# Replacements in an antibody Fv against a DUF4376 protein

The target is a DUF4376 domain-containing protein from Enterobacteriaceae.

Target sequence: MTKTYLHAGISHSDTSEEYMTELGIDTDTRAAIMSQIDFEIAQDAVSAKKLRDAAVAAIKVTVSGKVFDGDEVAQGRMARAVAAAESATITTYQWKLADNSIAAVSLDELKQALALAFQAQSELWV

Starting Fv, numbered sequentially along each chain: VH: QVQLVQSGAEVKKPGASVKVSCKAFGYNFANYIMHWVRQAPGQGLEWVGWIFPFLGFTNYAQKFQGRVTMTRDTSISTAYMELSRLRSDDTAVYYCARASSKGSPFYIWGQGTMVTVSS VL: DIQMTQSPSSVSASVGDRVTIACRASESVDDYLNWYQQRPGKAPQLLIYAADTLHSGVPSRFSGSGSGTDFTLTINSLQPEDFATYYCQQAYSVHYTFGGGTKLEIK

A model of the two together, with the target as the first chain:
């Protein structure tokens, strides 16, 4: 909310109608200034979202020396695998790790990897 | 301000059960693993287990498997640890702690709950 | 489970001394090693995480080092408020474990 505008070569940040009227800014000019400020705020939000999306896509978590992908797609796969194990007595999984190698992983390792990935993603929104 | 507030001290007889609560303030309770750690008088720290509140997943130290149950109620941001078939050597201060950031450190600790088991 | 061995179990030192506490893991824990301080009657407090990273607000006289199996906590220029018990803890495996603790007494 600290966007600025120029008037007569001076930078201002107060966008109240009263303040801008006292500067001699007419209604049409004020509307144009407010439109530009709104655009700049929207651009800041787009840039912030892009950085968060990239950080989420890059999440990796380590459990017992195994590095798991932890992005949203990987989290979904881990969640489905854990749910399937509960109904089918599965004790181990063949799992593609972040470096694309395949390793045997336990149900406890998947649960922990999922919890850590979810937590890492939650920390990016703080 | 992030904080964890635990239930009050308990005195129990051998064979009974105890349920300790840990209420979270100032963060999204469901999103973070909650650990439980105990400390017998004059002794070191001993990890009991964790719960991930969002999915209800738990993992318990082998020593406590079959006697401990960790649960949560996300509507009141509260985690619970229940320990059954109590023995005198279960006398300890029980802590909840929230893990966060790289290395999974226990960043925030509750104040502790003294559980005394005596005949 | 990964066993964590701390040494010494206790140490006496004077204000201004340099104190080093060792922690050894039974197998590699990479840098998933944390240090906690516990003052008498209080809950533990985080000092160092990821082997060598100081937690916010921890004085710079504390430092951590090591990776794999051998880790140290160093206190430079010991202060009276550093009288406490110190614990290492691995967060590498699915079952977390603490060291036995090192009690630091100020002469």
């Amino acid at each position: 909310m600290t966007k600025t505008y120029l008037h007569a070569g001076i930078s201002h940040s107060d966008t109240s109608e009263e303040y801008m009227t006292e500067l001699g800014i007419d209604t049409d000019t004020r509307a144009a200034i407010m439109s530009q400020i709104d655009f700049e705020i929207a651009q800041d939000a787009v840039s912030a979202k892009k950085l968060r999306d990239a950080a989420v896509a890059a999440i990796k978590v380590t459990v017992s020396g195994k590095v798991f992908d932890g992005d949203e797609v990987a989290q979904g796969r881990m969640a489905r695998a854990v749910a399937a194990a509960e109904s089918a007595t599965i004790t181990t999984y063949q799992w593609k790790l972040a470096d694309n190698s395949i390793a045997a992983v336990s149900l406890d390792e998947l649960k922990q990897a999922l919890a850590l990935a979810f937590q890492a993603q939650s920390e990016l929104w703080v | 301000q992030v904080q964890l507030v635990q239930s009050g001290a308990e005195v129990k007889k051998p064979g009974a059960s105890v349920k300790v609560s840990c209420k979270a303030f100032g963060y999204n309770f469901a999103n973070y693993i909650m650990h439980w750690v105990r400390q017998a008088p004059g002794q070191g720290l001993e990890w009991v287990g964790w719960i991930f509140p969002f999915l209800g997943f738990t993992n318990y130290a082998q020593k406590f498997q079959g006697r401990v149950t960790m649960t949560r109620d996300t509507s009141i941001s509260t985690a619970y640890m229940e320990l059954s078939r109590l023995r005198s050597d279960d006398t300890a201060v029980y802590y909840c702690a929230r893990a966060s950031s790289k290395g999974s450190p226990f960043y925030i600790w509750g104040q502790g709950t003294m559980v005394t088991v005596s005949s | 489970d990964i066993q964590m061995t701390q040494s010494p179990s206790s140490v006496s030192a004077s204000v201004g001394d340099r104190v080093t506490i060792a922690c050894r893991a039974s197998e590699s824990v990479d840098d998933y090693l944390n240090w906690y301080q516990q003052r008498p009657g209080k809950a533990p407090q985080l000092l160092i995480y990821a082997a060598d990273t100081l937690h916010s607000g921890v004085p710079s006289r504390f430092s951590g080092s090591g990776s794999g199996t051998d880790f140290t906590l160093t206190i430079n220029s010991l202060q009276p408020e550093d009288f406490a018990t110190y614990y290492c803890q691995q967060a590498y495996s699915v079952h977390y474990t603490f060291g036995g603790g090192t009690k630091l007494e100020i002469k």

All structures and binding outcomes described here are computed predictions rather than measurements.

## 1. VH Asn31Leu/VL Val94Ser

Mutant VH Asn31Leu/VL Val94Ser is predicted to be a severely compromised binder relative to the parent, the best design so far. In that starting Fv, VH Asn31 touches target Phe118 and hydrogen-bonds to target Ser122, while VL Val94 rests against target Asp108 and Glu109. The mutant cannot be placed reliably on the target, and the loss cannot be assigned to either replacement. Both are discarded.

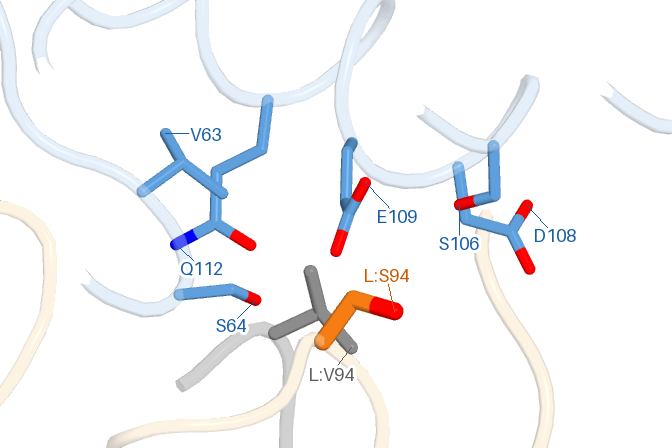
VL Val94Ser is shown with the old side chain gray, the new one orange and target residues, including Asp108, Glu109 and Gln112, blue. Each close-up shows one of several predicted models, with close polar atoms joined by dashes; the discussion ignores those that don't recur across predictions.

## 2. VH Asn31His/Phe54Lys

Once VH Asn31His/Phe54Lys is introduced, the Fv is expected to bind about as before. VH His31 preserves the hydrogen bond to target Ser122 but loses contact with target Phe118. VH Lys54 still meets that ring, perhaps through its methylene groups. The parent is retained.

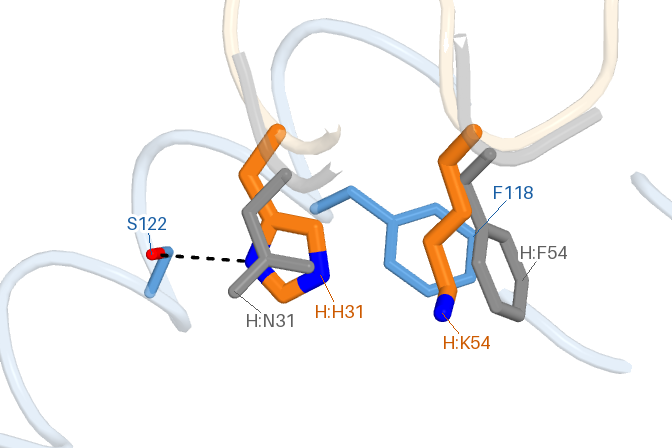
VH Asn31His/Phe54Lys is shown with target Phe118 and Ser122.

## 3. VL Tyr92Phe

The binder is changed by VL Tyr92Phe, with no net effect on predicted binding. Removing the hydroxyl costs a hydrogen bond to the backbone of target Gly65. Backbone pairing with target Ser64 and packing against both loop residues survive, suggesting that the hydroxyl is dispensable. The parent keeps tyrosine.

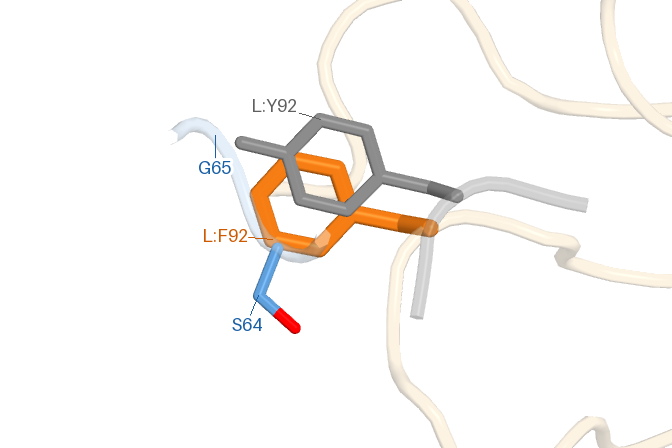
VL Tyr92Phe appears beside target Ser64 and Gly65.

## 4. VH Phe52Glu

Mutant VH Phe52Glu is modelled as a far poorer binder and is rejected. VH Phe52 lies against target Ala115 and Phe118, whereas the mutant has no dependable bound structure. A likely cause is the cost of stripping water from a carboxylate to place it against nonpolar side chains.

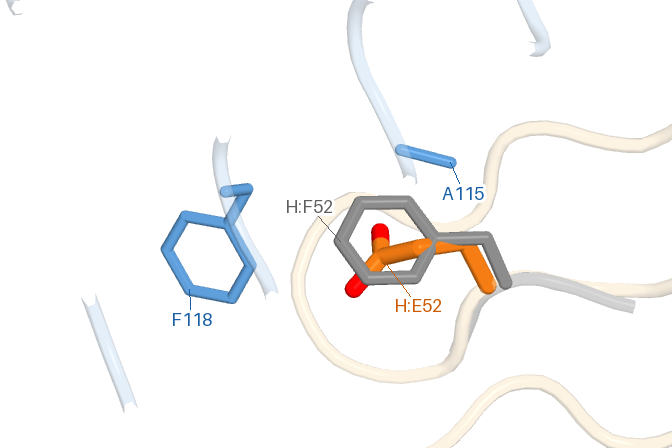
VH Phe52Glu is drawn with target Ala115 and Phe118.

## 5. VH Leu55Tyr/Phe57Gln

With VH Leu55Tyr/Phe57Gln in place, the Fv is predicted to bind much as the parent does. VH Tyr55 keeps the contact with target Leu114 and also reaches target Phe118. VH Gln57 stays against target Val82 and Lys111 but leaves Leu114. Nearby, the VH Thr58 backbone gains a hydrogen bond to target Lys111. Gains and losses may cancel, and neither replacement is kept.

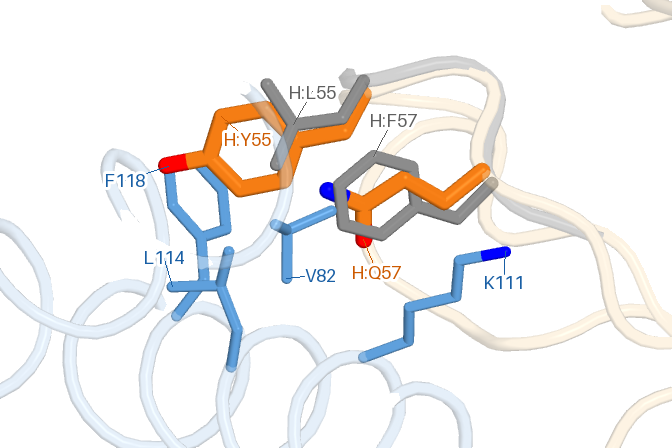
VH Leu55Tyr/Phe57Gln is shown with target Val82, Lys111, Leu114 and Phe118.

## 6. VH Phe54Tyr

The replacement is VH Phe54Tyr, and what follows is essentially no change in computed binding. Either ring rests on target Phe118, so the added hydroxyl appears to be accommodated without contributing. The parent stands.

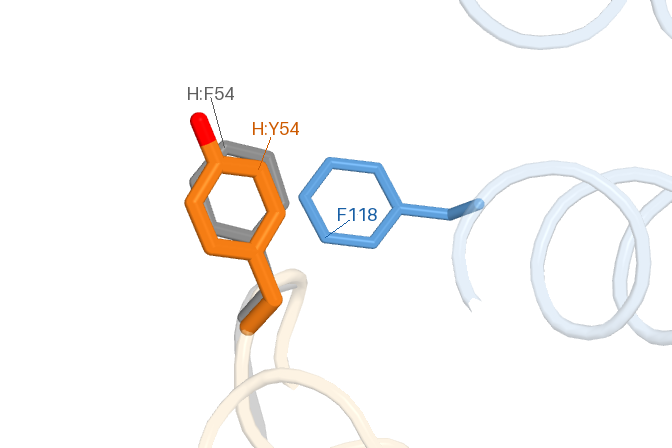
VH Phe54Tyr appears beside target Phe118.

## 7. VH Phe52Tyr/Ser101Lys

Mutant VH Phe52Tyr/Ser101Lys is predicted to be roughly equivalent to the parent. VH Tyr52 maintains the contacts with target Ala115 and Phe118. Where VH Ser101 only grazes target Gln119 and Glu123, lysine lies against both and forms a salt bridge with the glutamate. Such ion pairs often yield little because water competes for the charges. Neither replacement is carried forward.

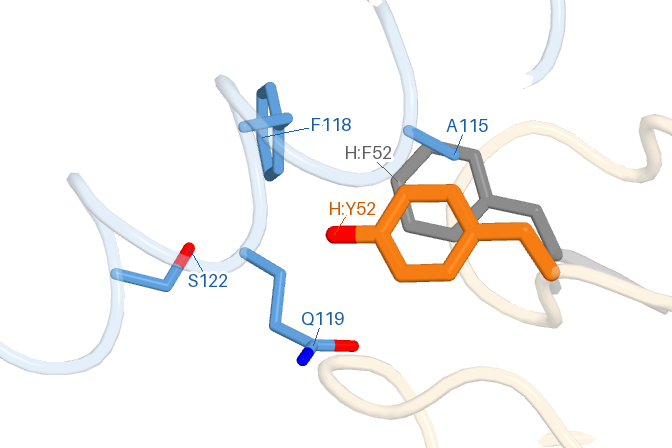
VH Phe52Tyr is drawn with target Ala115, Phe118, Gln119 and Ser122.

## 8. VH Phe57Leu/VL Tyr32Val

Once VH Phe57Leu/VL Tyr32Val is introduced, the Fv is predicted to bind far more tightly, and this mutant becomes the parent. VH Leu57 keeps target Lys111 and Leu114 but releases Val82. VL Val32 gives up the tyrosine's hydrogen bond and packing with target Thr62 and has no persistent partner.

Elsewhere, the VH Thr58 backbone bonds to target Lys111, VH Asn59 meets target Asp108, and a backbone hydrogen bond to target Gln119 passes from VH Ile33 to VH Asn31. Smaller side chains may let the Fv settle differently, although the contributions of the two replacements cannot be separated.

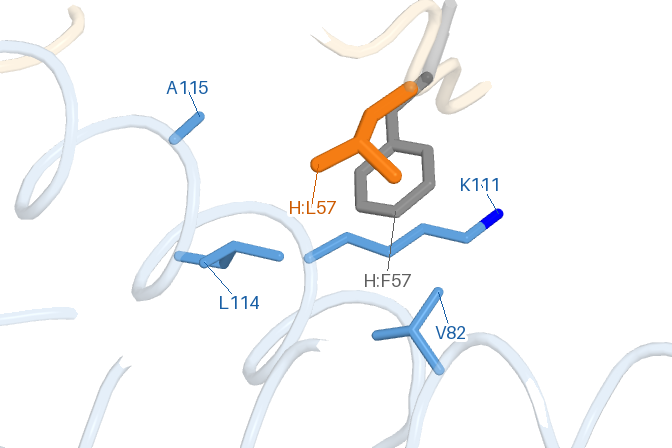
VH Phe57Leu is shown with target Val82, Lys111, Leu114 and Ala115.

## 9. VH Asn31Tyr/Ser101Pro

The new parent is changed by VH Asn31Tyr/Ser101Pro, with no net effect expected on binding. VH Tyr31 trades the asparagine's packing and backbone hydrogen bond at target Gln119 for contact with target Ser122. VH Pro101, like serine, only skims target Gln119 and Glu123. The pair is tolerated but not kept.

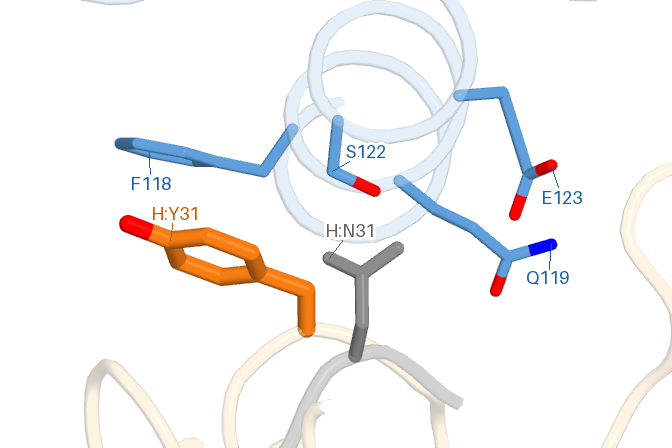
VH Asn31Tyr appears with target Phe118, Gln119, Ser122 and Glu123.

## 10. VH Ser101Gly/VL Asp30Arg

Mutant VH Ser101Gly/VL Asp30Arg is modelled as a weaker binder and is dropped. Both sites are marginal before and after, with VH residue 101 near target Gln119 and VL residue 30 near target Gly65. VL Tyr92 loses a backbone hydrogen bond to target Ser64 and VL Val94 leaves target Gln112, although VH Tyr32 and Ile33 gain contacts. Glycine's flexibility or the charge reversal could act indirectly, but the local contacts do not explain the result.

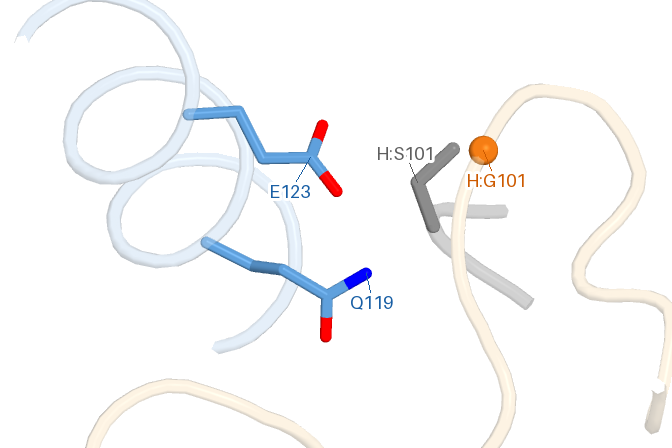
VH Ser101Gly is drawn with target Gln119 and Glu123.

## 11. VH Asn31Tyr/Asn59Arg

With VH Asn31Tyr/Asn59Arg in place, the Fv is predicted to bind far more loosely, so the parent stays. VH Tyr31 exchanges target Gln119 for Phe118, Ser122 and Trp125. VH Arg59 adds a salt bridge to the existing contact with target Asp108, while VL His95 loses its hydrogen bond to that aspartate. Because mutant 9 tolerates VH Tyr31, suspicion falls on the arginine, though it is not tested alone. A new salt bridge may disturb more than it supplies.

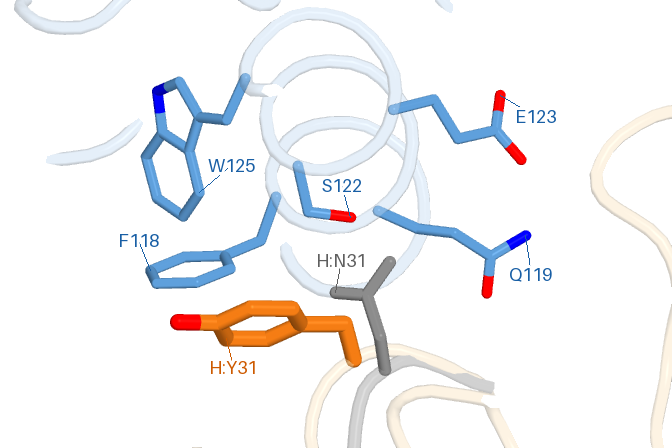
VH Asn31Tyr is shown with target residues including Phe118, Ser122 and Trp125.

## 12. VH Phe54Lys

The binder is changed by VH Phe54Lys, and the prediction is impaired binding. Lysine still touches target Phe118 but is probably a poorer partner for it than another ring. VH Leu57 also loses contact with target Lys111. The same lysine is tolerated in mutant 2, so its cost seems to depend on the parent or the accompanying replacement. Phenylalanine stays.

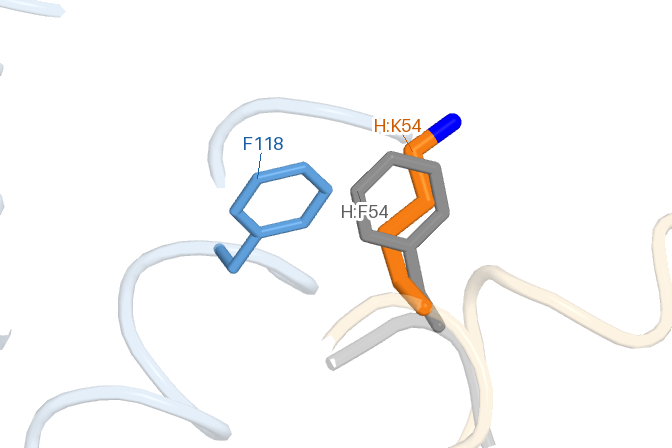
VH Phe54Lys appears beside target Phe118.

## 13. VH Ser101Val

Mutant VH Ser101Val is expected to bind about as well as the parent. Valine turns the serine's glancing approach to target Gln119 and Glu123 into packing, and its backbone hydrogen-bonds to the glutamine. VH Asn31 loses its own backbone bond to that residue, which may offset the gain. Serine is retained.

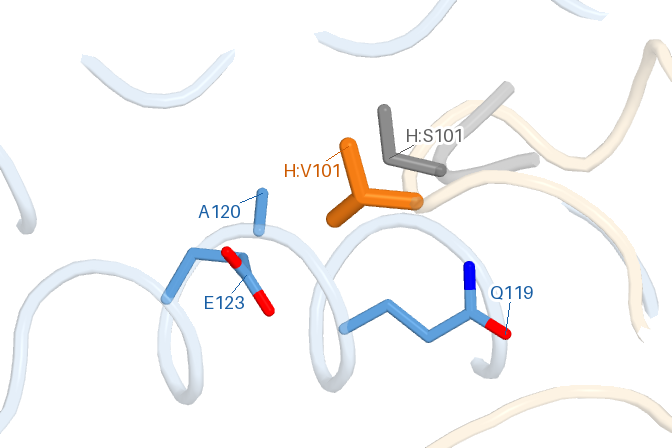
VH Ser101Val is drawn with target Gln119, Ala120 and Glu123.

## 14. VL Val94Asn

Once VL Val94Asn is introduced, predicted binding is far weaker, and the mutant is rejected. VL Val94 fits against target Asp108, Glu109 and Gln112, but no trustworthy complex emerges with asparagine. Although these neighbours are polar, their methylene groups may favor a compact nonpolar partner. The loss with serine in mutant 1 is consistent with this reading.

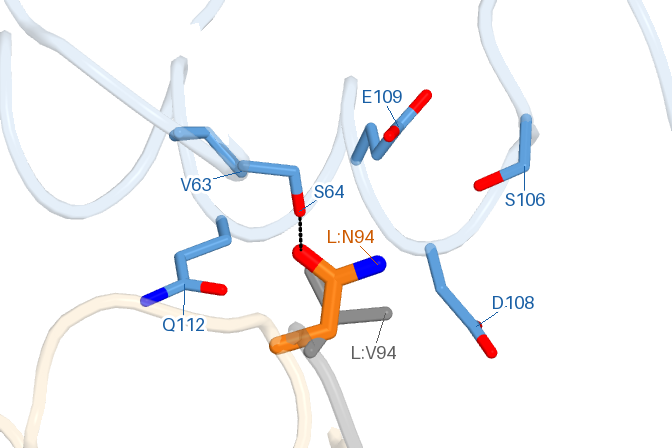
VL Val94Asn is shown with target residues including Asp108, Glu109 and Gln112.

## 15. VH Phe52Leu

The replacement is VH Phe52Leu, and what follows is enhanced predicted binding, making this mutant the parent. Leucine retains the contacts with target Ala115 and Phe118. VH Asn31, Tyr32 and Ile33 gain packing against target Phe118, Glu123 and Leu116, respectively, while some contacts lapse, including that of VH Asn59 with target Asp108. With tyrosine tolerated and glutamate strongly disfavored earlier, the site appears to need a largely nonpolar group, and a smaller one may let the first VH loop approach more closely.

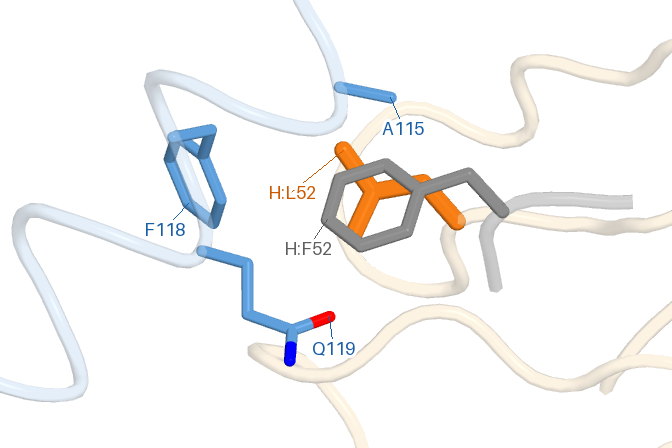
VH Phe52Leu appears with target Ala115, Phe118 and Gln119.

## 16. VH Ser100Lys

Mutant VH Ser100Lys is computed to be about equivalent to the parent and is not kept. Serine and lysine both merely brush target Gln119 and Glu123. No salt bridge forms, so the added charge apparently finds little to do.

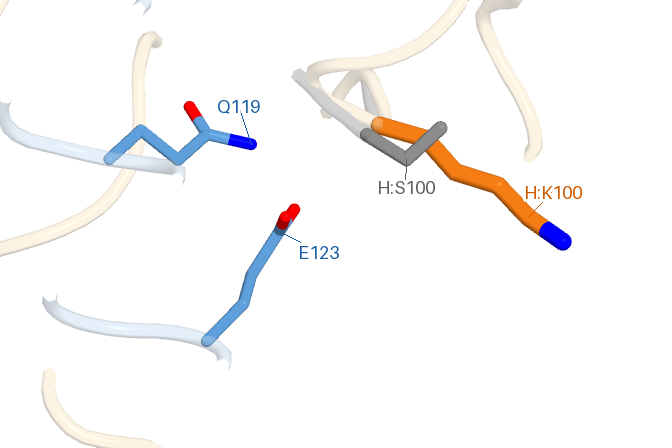
VH Ser100Lys is drawn with target Gln119 and Glu123.

## The resulting design and the target's preferences

The best design is mutant 15, which carries VH Phe52Leu/Phe57Leu and VL Tyr32Val. It is predicted to bind far better than the starting Fv, and its interface is modelled with confidence.

Final sequence: VH: QVQLVQSGAEVKKPGASVKVSCKAFGYNFANYIMHWVRQAPGQGLEWVGWILPFLGLTNYAQKFQGRVTMTRDTSISTAYMELSRLRSDDTAVYYCARASSKGSPFYIWGQGTMVTVSS VL: DIQMTQSPSSVSASVGDRVTIACRASESVDDVLNWYQQRPGKAPQLLIYAADTLHSGVPSRFSGSGSGTDFTLTINSLQPEDFATYYCQQAYSVHYTFGGGTKLEIK

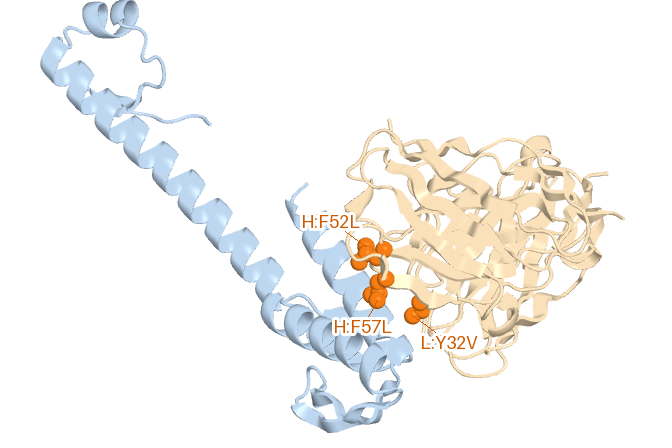
The final complex shows the target in pale blue, the binder in pale orange and side chains that differ from the start as orange spheres.

The predictions favor a nonpolar VH surface against the target's helical stretch from Lys111 to Phe118, supplied by VH Ile33, Trp50, Leu52, Phe54, Leu55 and Leu57. Leucine is preferred at VH 52 and an aromatic ring at VH 54. Smaller side chains at VH 57 and VL 32 are favored as a pair. Backbone hydrogen bonds from VH Ile33 and Ala99 to target Gln119, and from VH Thr58 to target Lys111, complete this surface.

In VL, the models favor valine at 94 against target Asp108, Glu109 and Gln112, with VL Tyr96 hydrogen-bonding to that glutamine. Either tyrosine or phenylalanine serves at VL 92, beside target Ser64 and Gly65.

The predictions argue against glutamate at VH 52, lysine at VH 54 and small polar residues at VL 94, as well as the pairs VH Asn31Tyr/Asn59Arg and VH Ser101Gly/VL Asp30Arg. No mutant with an added salt bridge improves on its parent, so well-fitted nonpolar packing appears to matter more to this target than added charge pairing.